# Fitting a minibinder to an acetyltransferase

A tryptophan sits in a loop of the Peptoniphilus ribosomal protein S18-alanine N-acetyltransferase, at a site that mixes aromatic rings with acidic side chains. What should a 63-residue minibinder offer such a surface? The structures here, and every verdict on whether binding improves, weakens or holds, are computed rather than measured.

Target: MNGEFRIRKARTEDVDAIFKIEESSFDDAWSKKLITSVLENEFAHNYVAENEKLDLVGYIFISEILGDVSVDNIAVDKNYRGIGISKLLMDKLIDLYGNNPITLEVRTDNIEAVNLYKRYGFAESGLRKDYYGLGIDAIIMWRR

Starting binder: MDDDISNRELRLRIKQKIQEVVHLYEVVREEYLKENGGEDPEEFKRIRAALRELYDDYQEYLP

Here is the predicted structure of the unmutated complex.
């Protein structure tokens, strides 16, 4: 993979491309309606990753409330996994908010993501039962 | 029969409402301080403390 990837601010025109990745990435995928509402939220800080052909290959949805930062959603197109797109998205997050406390949720069985987040200074702090659906829990992680 | 939404979607919807209320508080507070200066009045301190507690409880206890 010799192409360049870039991070840019998400736009409302990205809804269909985001939904395509979302639907293939999560059993409890956000609807197009929900994605649209998040993209139209003036308080959200959302970014997408693009390849050289301007195909959308990943995204990160970020919010800030009372000084605490949350990763509300993060995903990479399955055909682009394993080549560093998640690292680009996490680098952007830290570049923008490395001086804030940051929290995220991740599936208990997603060991690769948990290890990635630990390398960025996140630590496990709790559990959300049935977060992704019945019987599918999330680990709560914080970077302080 | 009600559809089940995931806790992931439910939490986001609640978070968006908390964010809206926090933003409105900040706008009202900024307008007040612009016209009056000085320290926050006691009512604003109480509202901010309540919002902090609400958001902490949301982060810790909601599924």
């Amino acid at each position: 993979m010799n192409g360049e990837f870039r991070i840019r601010k998400a736009r409302t025109e990205d809804v269909d491309a985001i939904f395509k990745i979302e639907e293939s990435s999560f059993d409890d995928a956000w609807s197009k309606k929900l994605i649209t509402s998040v993209l139209e939220n003036e308080f959200a800080h959302n970014y997408v990753a693009e390849n050289e052909k301007l195909d959308l290959v990943g995204y990160i949805f970020i919010s800030e409330i009372l000084g605490d930062v949350s990763v509300d959603n993060i995903a990479v197109d399955k055909n682009y996994r394993g080549i560093g797109i998640s690292k680009l998205l996490m680098d952007k997050l830290i570049d923008l908010y490395g001086n804030n406390p940051i929290t995220l949720e991740v599936r208990t069985d997603n060991i690769e993501a948990v290890n990635l987040y630990k390398r960025y200074g996140f630590a496990e702090s709790g559990l959300r039962k049935d977060y992704y659906g019945l019987g599918i829990d999330a680990i709560i992680m914080w970077r302080r | 029969m009600d559809d089940d939404i995931s806790n992931r979607e439910l939490r986001l919807r609640i978070k968006q409402k908390i964010q809206e209320v926090v933003h409105l508080y900040e706008v009202v507070r900024e307008e007040y301080l612009k016209e009056n200066g000085g320290e926050d009045p006691e009512e604003f301190k109480r509202i901010r403390a309540a919002l902090r507690e609400l958001y902490d409880d949301y982060q810790e206890y909601l599924p």

Each round mutates the current lead, initially the starting binder. Mutated residues are always the binder's, and the partners they touch are the target's.

## Around target Phe43 and Arg128

Round 1. His23 rests on Phe43, while Gln59 touches Trp142 and hydrogen-bonds through its backbone to Arg128. What follows from His23 to Lys and Gln59 to Glu?

Prediction: Little changes. Salt bridges form with Glu64 and Arg128 respectively, perhaps offset by Glu59 leaving Trp142 and approaching acidic Glu105.

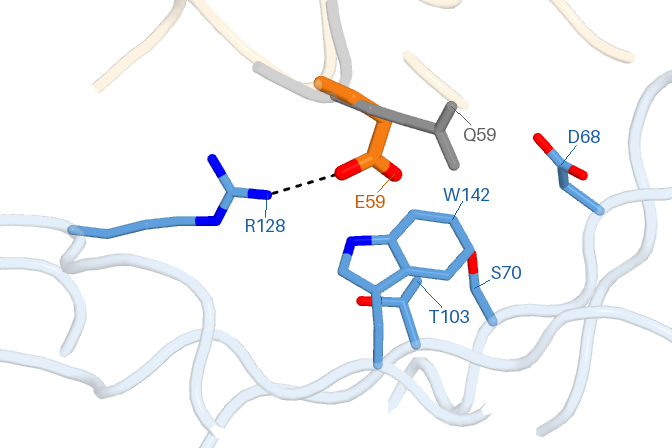
Gln59 to Glu near target Arg128 and Trp142, with the old side chain gray, the new orange and target residues blue. The close-ups each come from a single predicted structure, whose polar contacts are dashed; the text counts only contacts that most of the models share.

Round 2. Ser6 hydrogen-bonds to Asp28, Lys15 to Ser70, and Gln19 to Asn41 and the Phe43 backbone. How do Ser6 to Thr, Lys15 to Arg and Gln19 to Ala fare?

Prediction: The rank holds. Those hydrogen bonds disappear, suggesting they are dispensable, while Arg15 preserves lysine's salt bridge to Asp72.

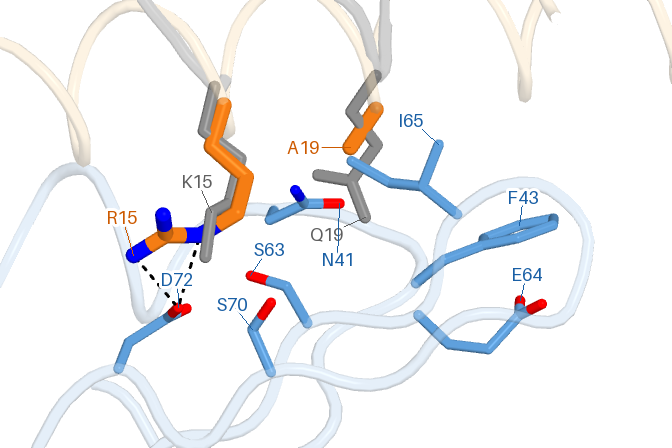
Lys15 to Arg and Gln19 to Ala, with target Phe43 and Asp72.

Round 3. Gln19 also lies against Phe43 and Ile65. What about Gln19 to Leu, with Gln59 to Met beside Trp142?

Prediction: This ties with the current lead. Leu19 meets Phe43, Ala44 and Ile65, plausibly trading hydrogen bonds for nonpolar contact, and Met59 loses Trp142.

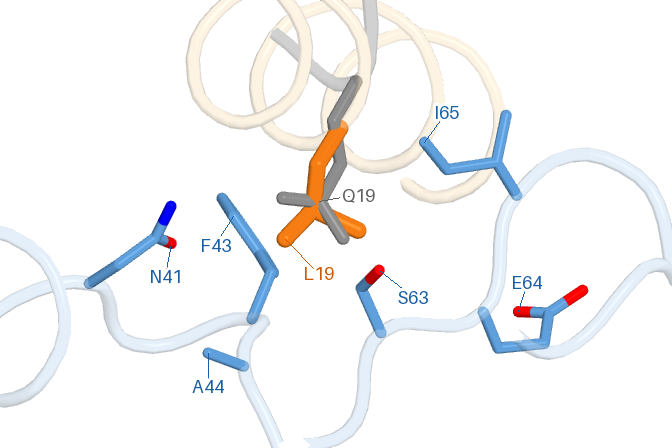
Gln19 to Leu, with target Phe43, Ala44 and Ile65.

## The target loops bearing Trp30 and Tyr131

Round 4. Arg8 pairs with Glu22 and Asp28 amid Phe26, Trp30, Tyr131 and Tyr132. Glu9 touches Leu34, and Tyr58 grazes Arg128. What do Arg8 to Lys, Glu9 to Val and Tyr58 to Lys do?

Prediction: They are expected to hurt badly. Lys8 keeps Asp28 but loses Glu22, Phe26 and Trp30. Charge alone may not replace arginine's flat guanidinium group, which can lie against rings while bridging acids.

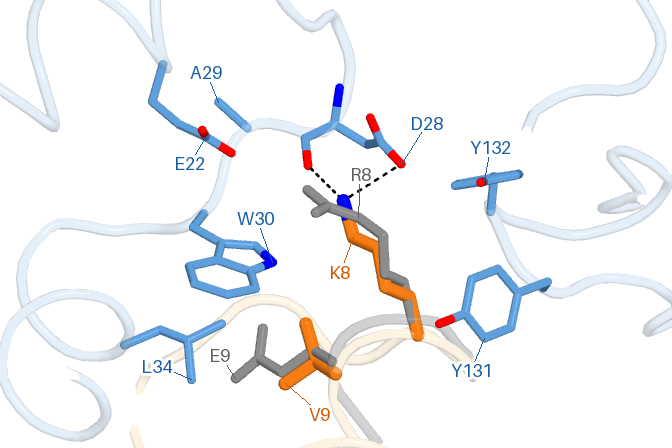
Arg8 to Lys and Glu9 to Val, with target Glu22, Trp30 and Leu34.

Round 5. Asn7 hydrogen-bonds to the Asp130 backbone, and Tyr55 to Ser70. Where do Asn7 to Phe and Tyr55 to Ile rank?

Prediction: Lower. Both replacements still touch the target, but neither side chain can hydrogen-bond, which may be the cost.

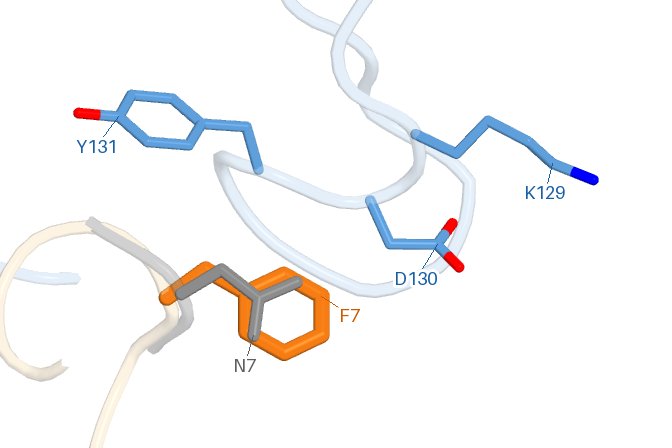
Asn7 to Phe, with target Asp130 and Tyr131.

Round 6. Ser6 contacts Asp28, and Ile18 skims Ile65. What comes of Ser6 to Asp and Ile18 to Glu?

Prediction: The design ranks far lower. Asp6 leaves the target, possibly repelled by Asp28, and binder Arg8 loses Glu22. Glu18 also sets a charge against nonpolar Ile65.

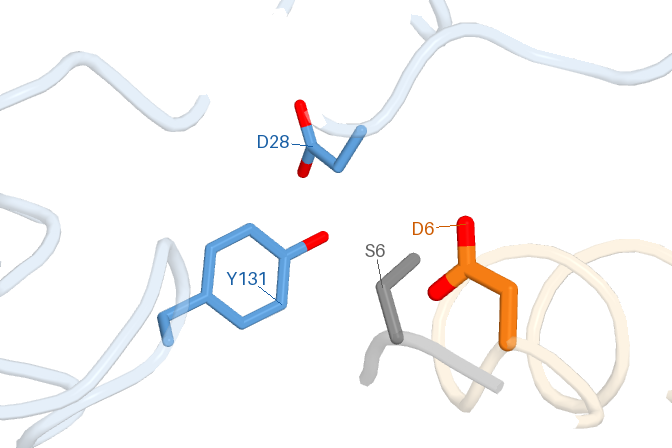
Ser6 to Asp, with target Asp28 and Tyr131.

Round 7. Leu12 touches Trp30, Leu34 and Asp72. What if Leu12 to Arg joins Arg8 to Met among the rings and Tyr58 to Arg near Arg128?

Prediction: The combination is expected to hurt greatly. The binder shifts, and Arg12 pairs with Asp72 and Glu105, apparently too little compensation for the salt bridges Met8 cannot make.

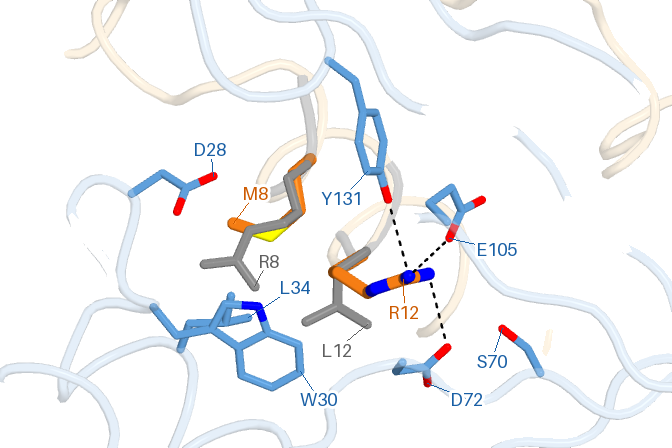
Arg8 to Met and Leu12 to Arg, with target Trp30, Asp72 and Glu105.

Round 8. Leu62's backbone bonds to Arg128, which Tyr58 brushes, and Arg8 bridges its acids. How about Arg8 to Gln, Tyr58 to Gln and Leu62 to Met?

Prediction: This ranks lower. Gln8 hydrogen-bonds to Trp30 but lacks a charge for Glu22 and Asp28, a likely cost. Contact with Arg128 fades too.

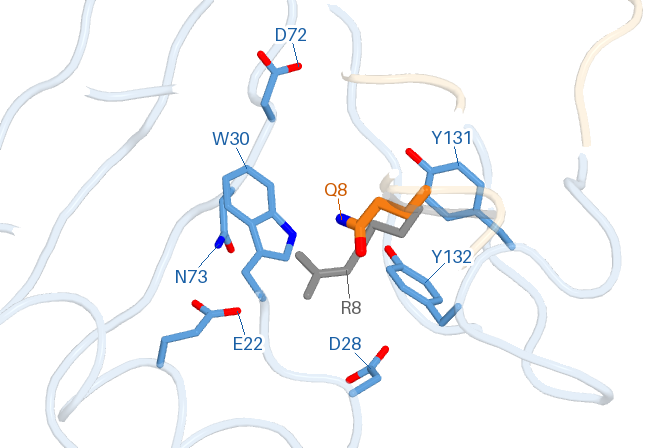
Arg8 to Gln, with target Glu22, Asp28 and Trp30.

## Target Asn41, Phe43 and Leu66

Round 9. Val22 leans on Leu66, while Glu60 has no lasting partner. What happens with Val22 to Ala and Glu60 to Asp?

Prediction: The pair is expected to hurt. Ala22 still reaches Leu66, but probably covers less of it.

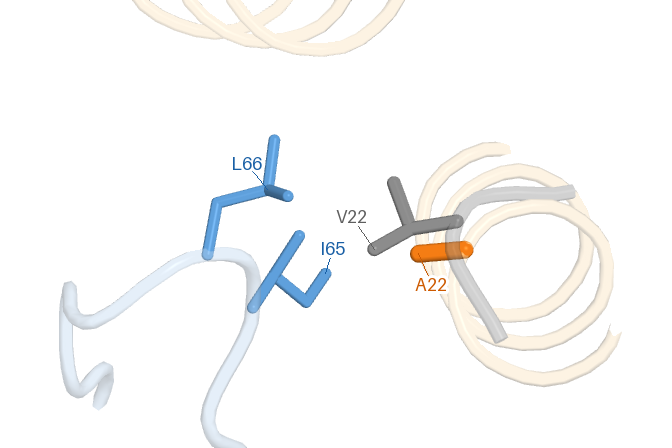
Val22 to Ala, with target Ile65 and Leu66.

Round 10. Gln19 contacts Asn41, Phe43 and Ile65, and Glu20 holds nothing steadily. What do Gln19 to Leu and Glu20 to Asn bring?

Prediction: The design ranks higher and becomes the current lead. Leu19 nestles against Phe43, Ser63 and Ile65, while Asn20 takes over the bond to Asn41. Since Leu19 appeared in round 3 without gain, this division of labour may be what helps.

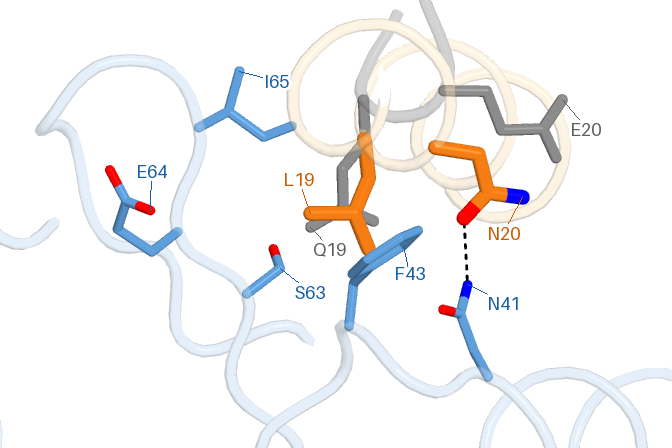
Gln19 to Leu and Glu20 to Asn, with target Asn41, Phe43 and Ile65.

Round 11. Ser6 touches Asp28, Leu24 touches Phe43, and Leu51 grazes Leu66. How do Ser6 to Arg, Leu24 to Arg and Leu51 to Val rank?

Prediction: Far lower. Arg24 gains a salt bridge to Glu42, but Arg6 and binder Asn7 disengage from the target loops, which may outweigh it.

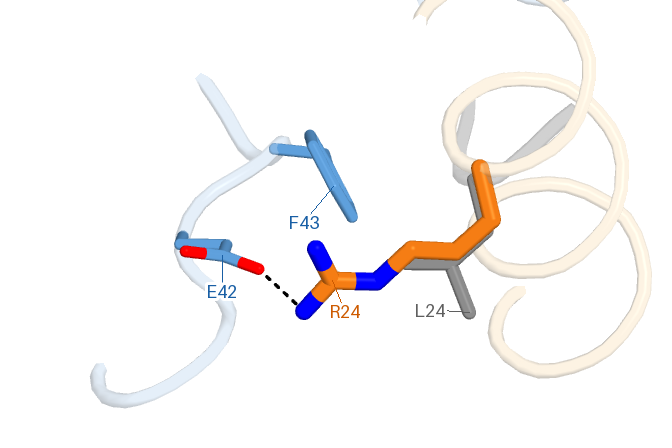
Leu24 to Arg, with target Glu42 and Phe43.

## From target Leu34 across the strands

Round 12. Glu9 bonds to Ser31, Arg11 pairs with Glu105, and Leu12 touches Trp30, Leu34, Val38 and Asp72. What of Glu9 to Tyr, Arg11 to Lys and Leu12 to Lys?

Prediction: Together they are expected to hurt. Lys11 loses Glu105. Lys12 pairs with Asp72, but its otherwise nonpolar surroundings may suit a charge poorly.

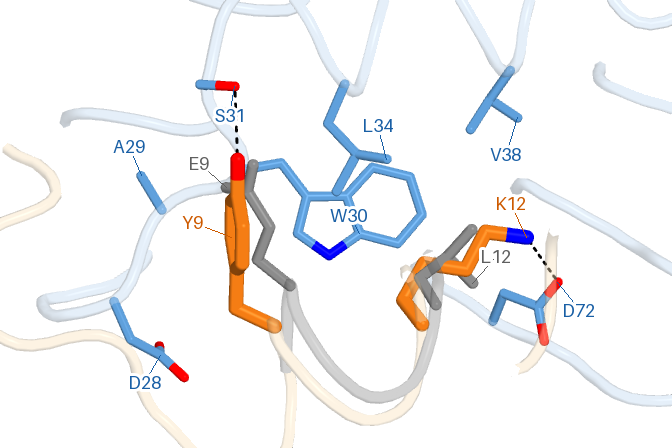
Leu12 to Lys and Glu9 to Tyr, with target Ser31, Leu34 and Asp72.

Round 13. Arg48 lies on Leu66, Tyr55 on Ile65, and Leu62 bonds to Arg128. What follows from Arg48 to Trp, Tyr55 to Glu and Leu62 to Ile?

Prediction: A much lower rank. Glu55 sits near Asp68, suggesting repulsion. Ile62 loses Arg128, and binder Asn7 loses its loop contacts.

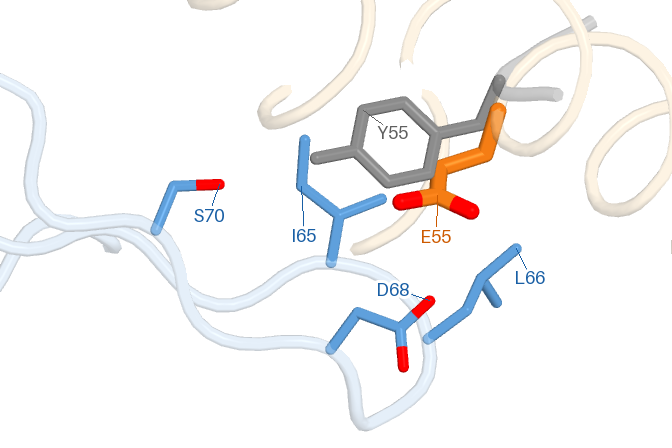
Tyr55 to Glu, with target Ile65 and Asp68.

Round 14. Leu12 spans Trp30 to Asp72, and Asn20 bonds to Asn41. Where do Leu12 to Ser and Asn20 to Leu land?

Prediction: About level with the current lead. Ser12 gives up Val38 and Asp72, while Leu20 exchanges Asn41 for Phe43. That new nonpolar contact may offset the losses.

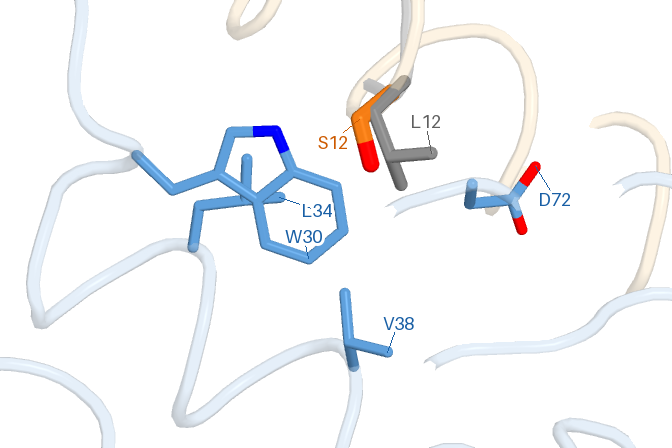
Leu12 to Ser, with target Trp30, Leu34 and Val38.

Round 15. Ser6 meets Asp28, Leu19 meets Phe43, Ser63 and Ile65, and Val22 meets Leu66. What about Ser6 to Ala, Leu19 to Phe and Val22 to Ile?

Prediction: They are expected to hurt severely. Phe19 swaps Ser63 for Asn41. Crowding is possible, but the contacts change too little to explain the drop.

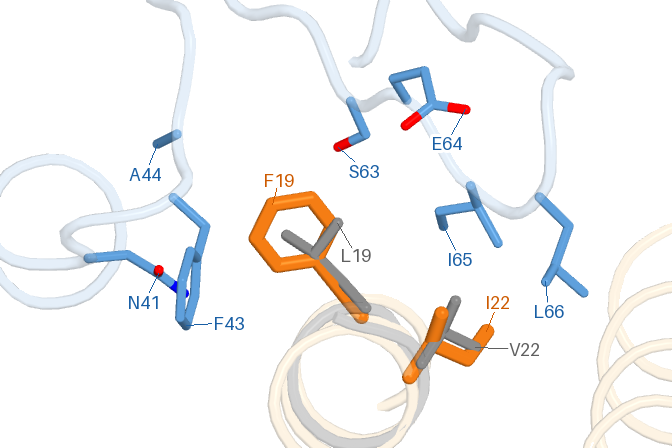
Leu19 to Phe and Val22 to Ile, with target Phe43, Ile65 and Leu66.

Round 16. With Leu12 against Trp30 and Val22 against Leu66, how do Leu12 to Phe and Val22 to Ala fare?

Prediction: The pair ranks far lower. Phe12 keeps leucine's partners, but Ala22 slips to Ile65 and binder Asn7 disengages. A rigid ring may fit awkwardly, though Ala22 also featured in an earlier decline.

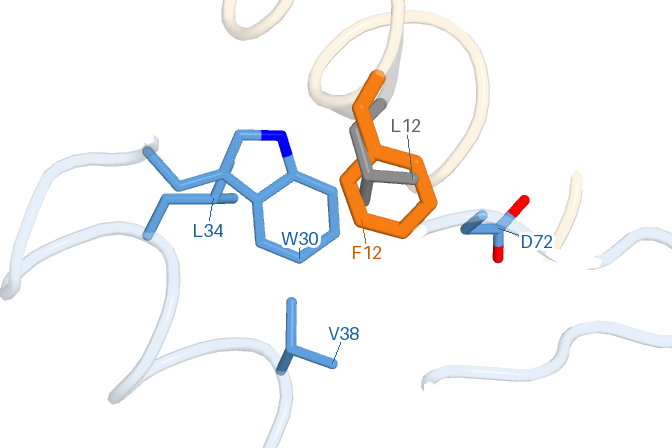
Leu12 to Phe, with target Trp30, Leu34 and Val38.

Round 17. Leu12 lies by Trp30, Val27 has no regular partner, and Leu62 bonds to Arg128. What do Leu12 to Met, Val27 to Glu and Leu62 to Val do?

Prediction: They are expected to help, and all three enter the current lead. Met12 keeps the same neighbours, Glu27 approaches like-charged Glu42, and Val62 only brushes Arg128. Flexible methionine may fit more comfortably, but the contacts offer no clear explanation.

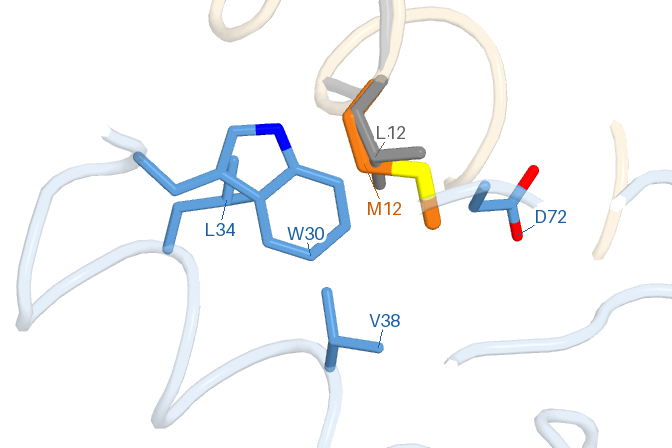
Leu12 to Met, with target Trp30, Leu34, Val38 and Asp72.

## Target Asp72 and the neighbouring loops

Round 18. Arg11 touches Arg128 and Tyr131, Arg13 skims Ser31 and Leu34, and Lys15 bonds to Ser70 and Asp72. What comes of Arg11 to Ile, Arg13 to Tyr and Lys15 to Ile?

Prediction: The result ranks much lower. Ile15 hardly reaches the target, and the Asp72 salt bridge is gone. Removing three positive charges probably suits this acidic site poorly.

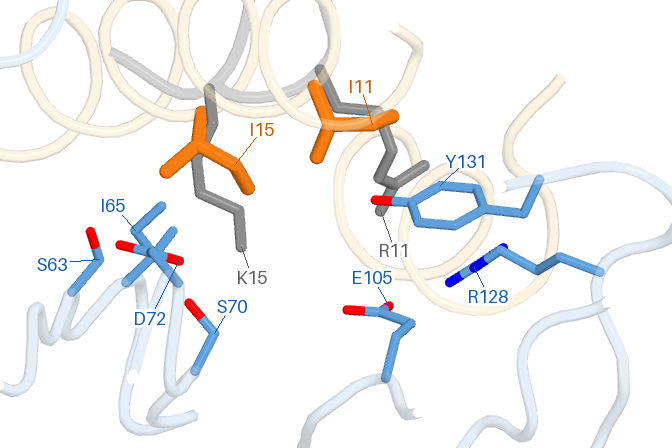
Lys15 to Ile and Arg11 to Ile, with target Asp72 and Tyr131.

Round 19. Arg8 holds Glu22 and Asn73 among the rings, and Glu9 bonds to Ser31. What happens with Arg8 to Thr and Glu9 to Arg?

Prediction: These mutations are expected to hurt. Thr8 bonds to Asp28 but seems too short for Glu22 and Asn73. Arg9 finds Trp30 and the Ala29 backbone without restoring the salt bridge.

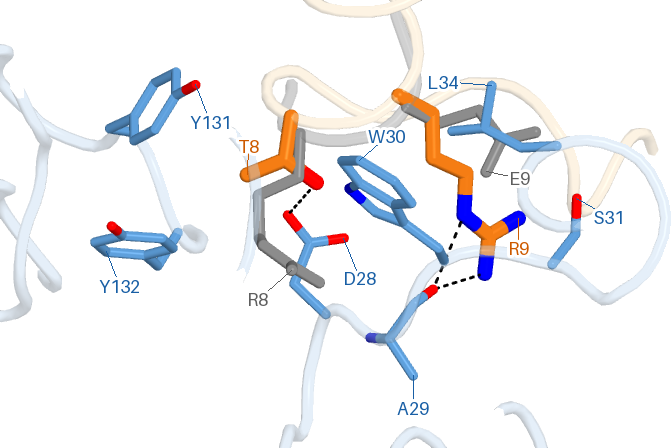
Arg8 to Thr and Glu9 to Arg, with target Asp28, Ala29 and Trp30.

## The whole interface

The best design comes from round 17 and ranks far higher than the start, with a confidently predicted interface. It carries Leu12 to Met, Gln19 to Leu, Glu20 to Asn, Val27 to Glu and Leu62 to Val.

Final binder: MDDDISNRELRMRIKQKILNVVHLYEEVREEYLKENGGEDPEEFKRIRAALRELYDDYQEYVP

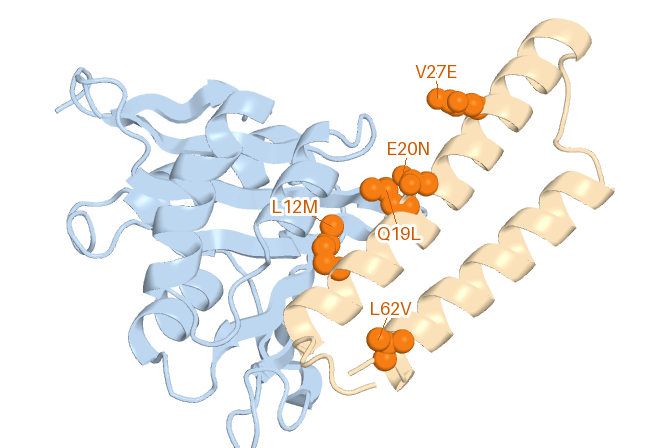
The final complex, with the target pale blue, the binder pale orange and mutated side chains as orange spheres.

What does this target want? Mutations always came in groups, so each position's role is inferred. The predictions favor arginine at binder position 8, reaching target Glu22 between aromatic rings, and a positive side chain at 15 for target Asp72. They favor flexible methionine at 12, leucine at 19 and valine at 22 along the nonpolar surface, supported by hydrogen bonds from binder Asn7, Asn20 and Tyr55. Serine at 12 is tolerated alongside leucine at 20.

The predictions disfavor replacing binder Arg8, even with lysine, placing charges at 6 or 12, putting acids at 18 or 55, and fitting phenylalanine at 12 or 19. An added salt bridge is no assurance of stronger predicted binding.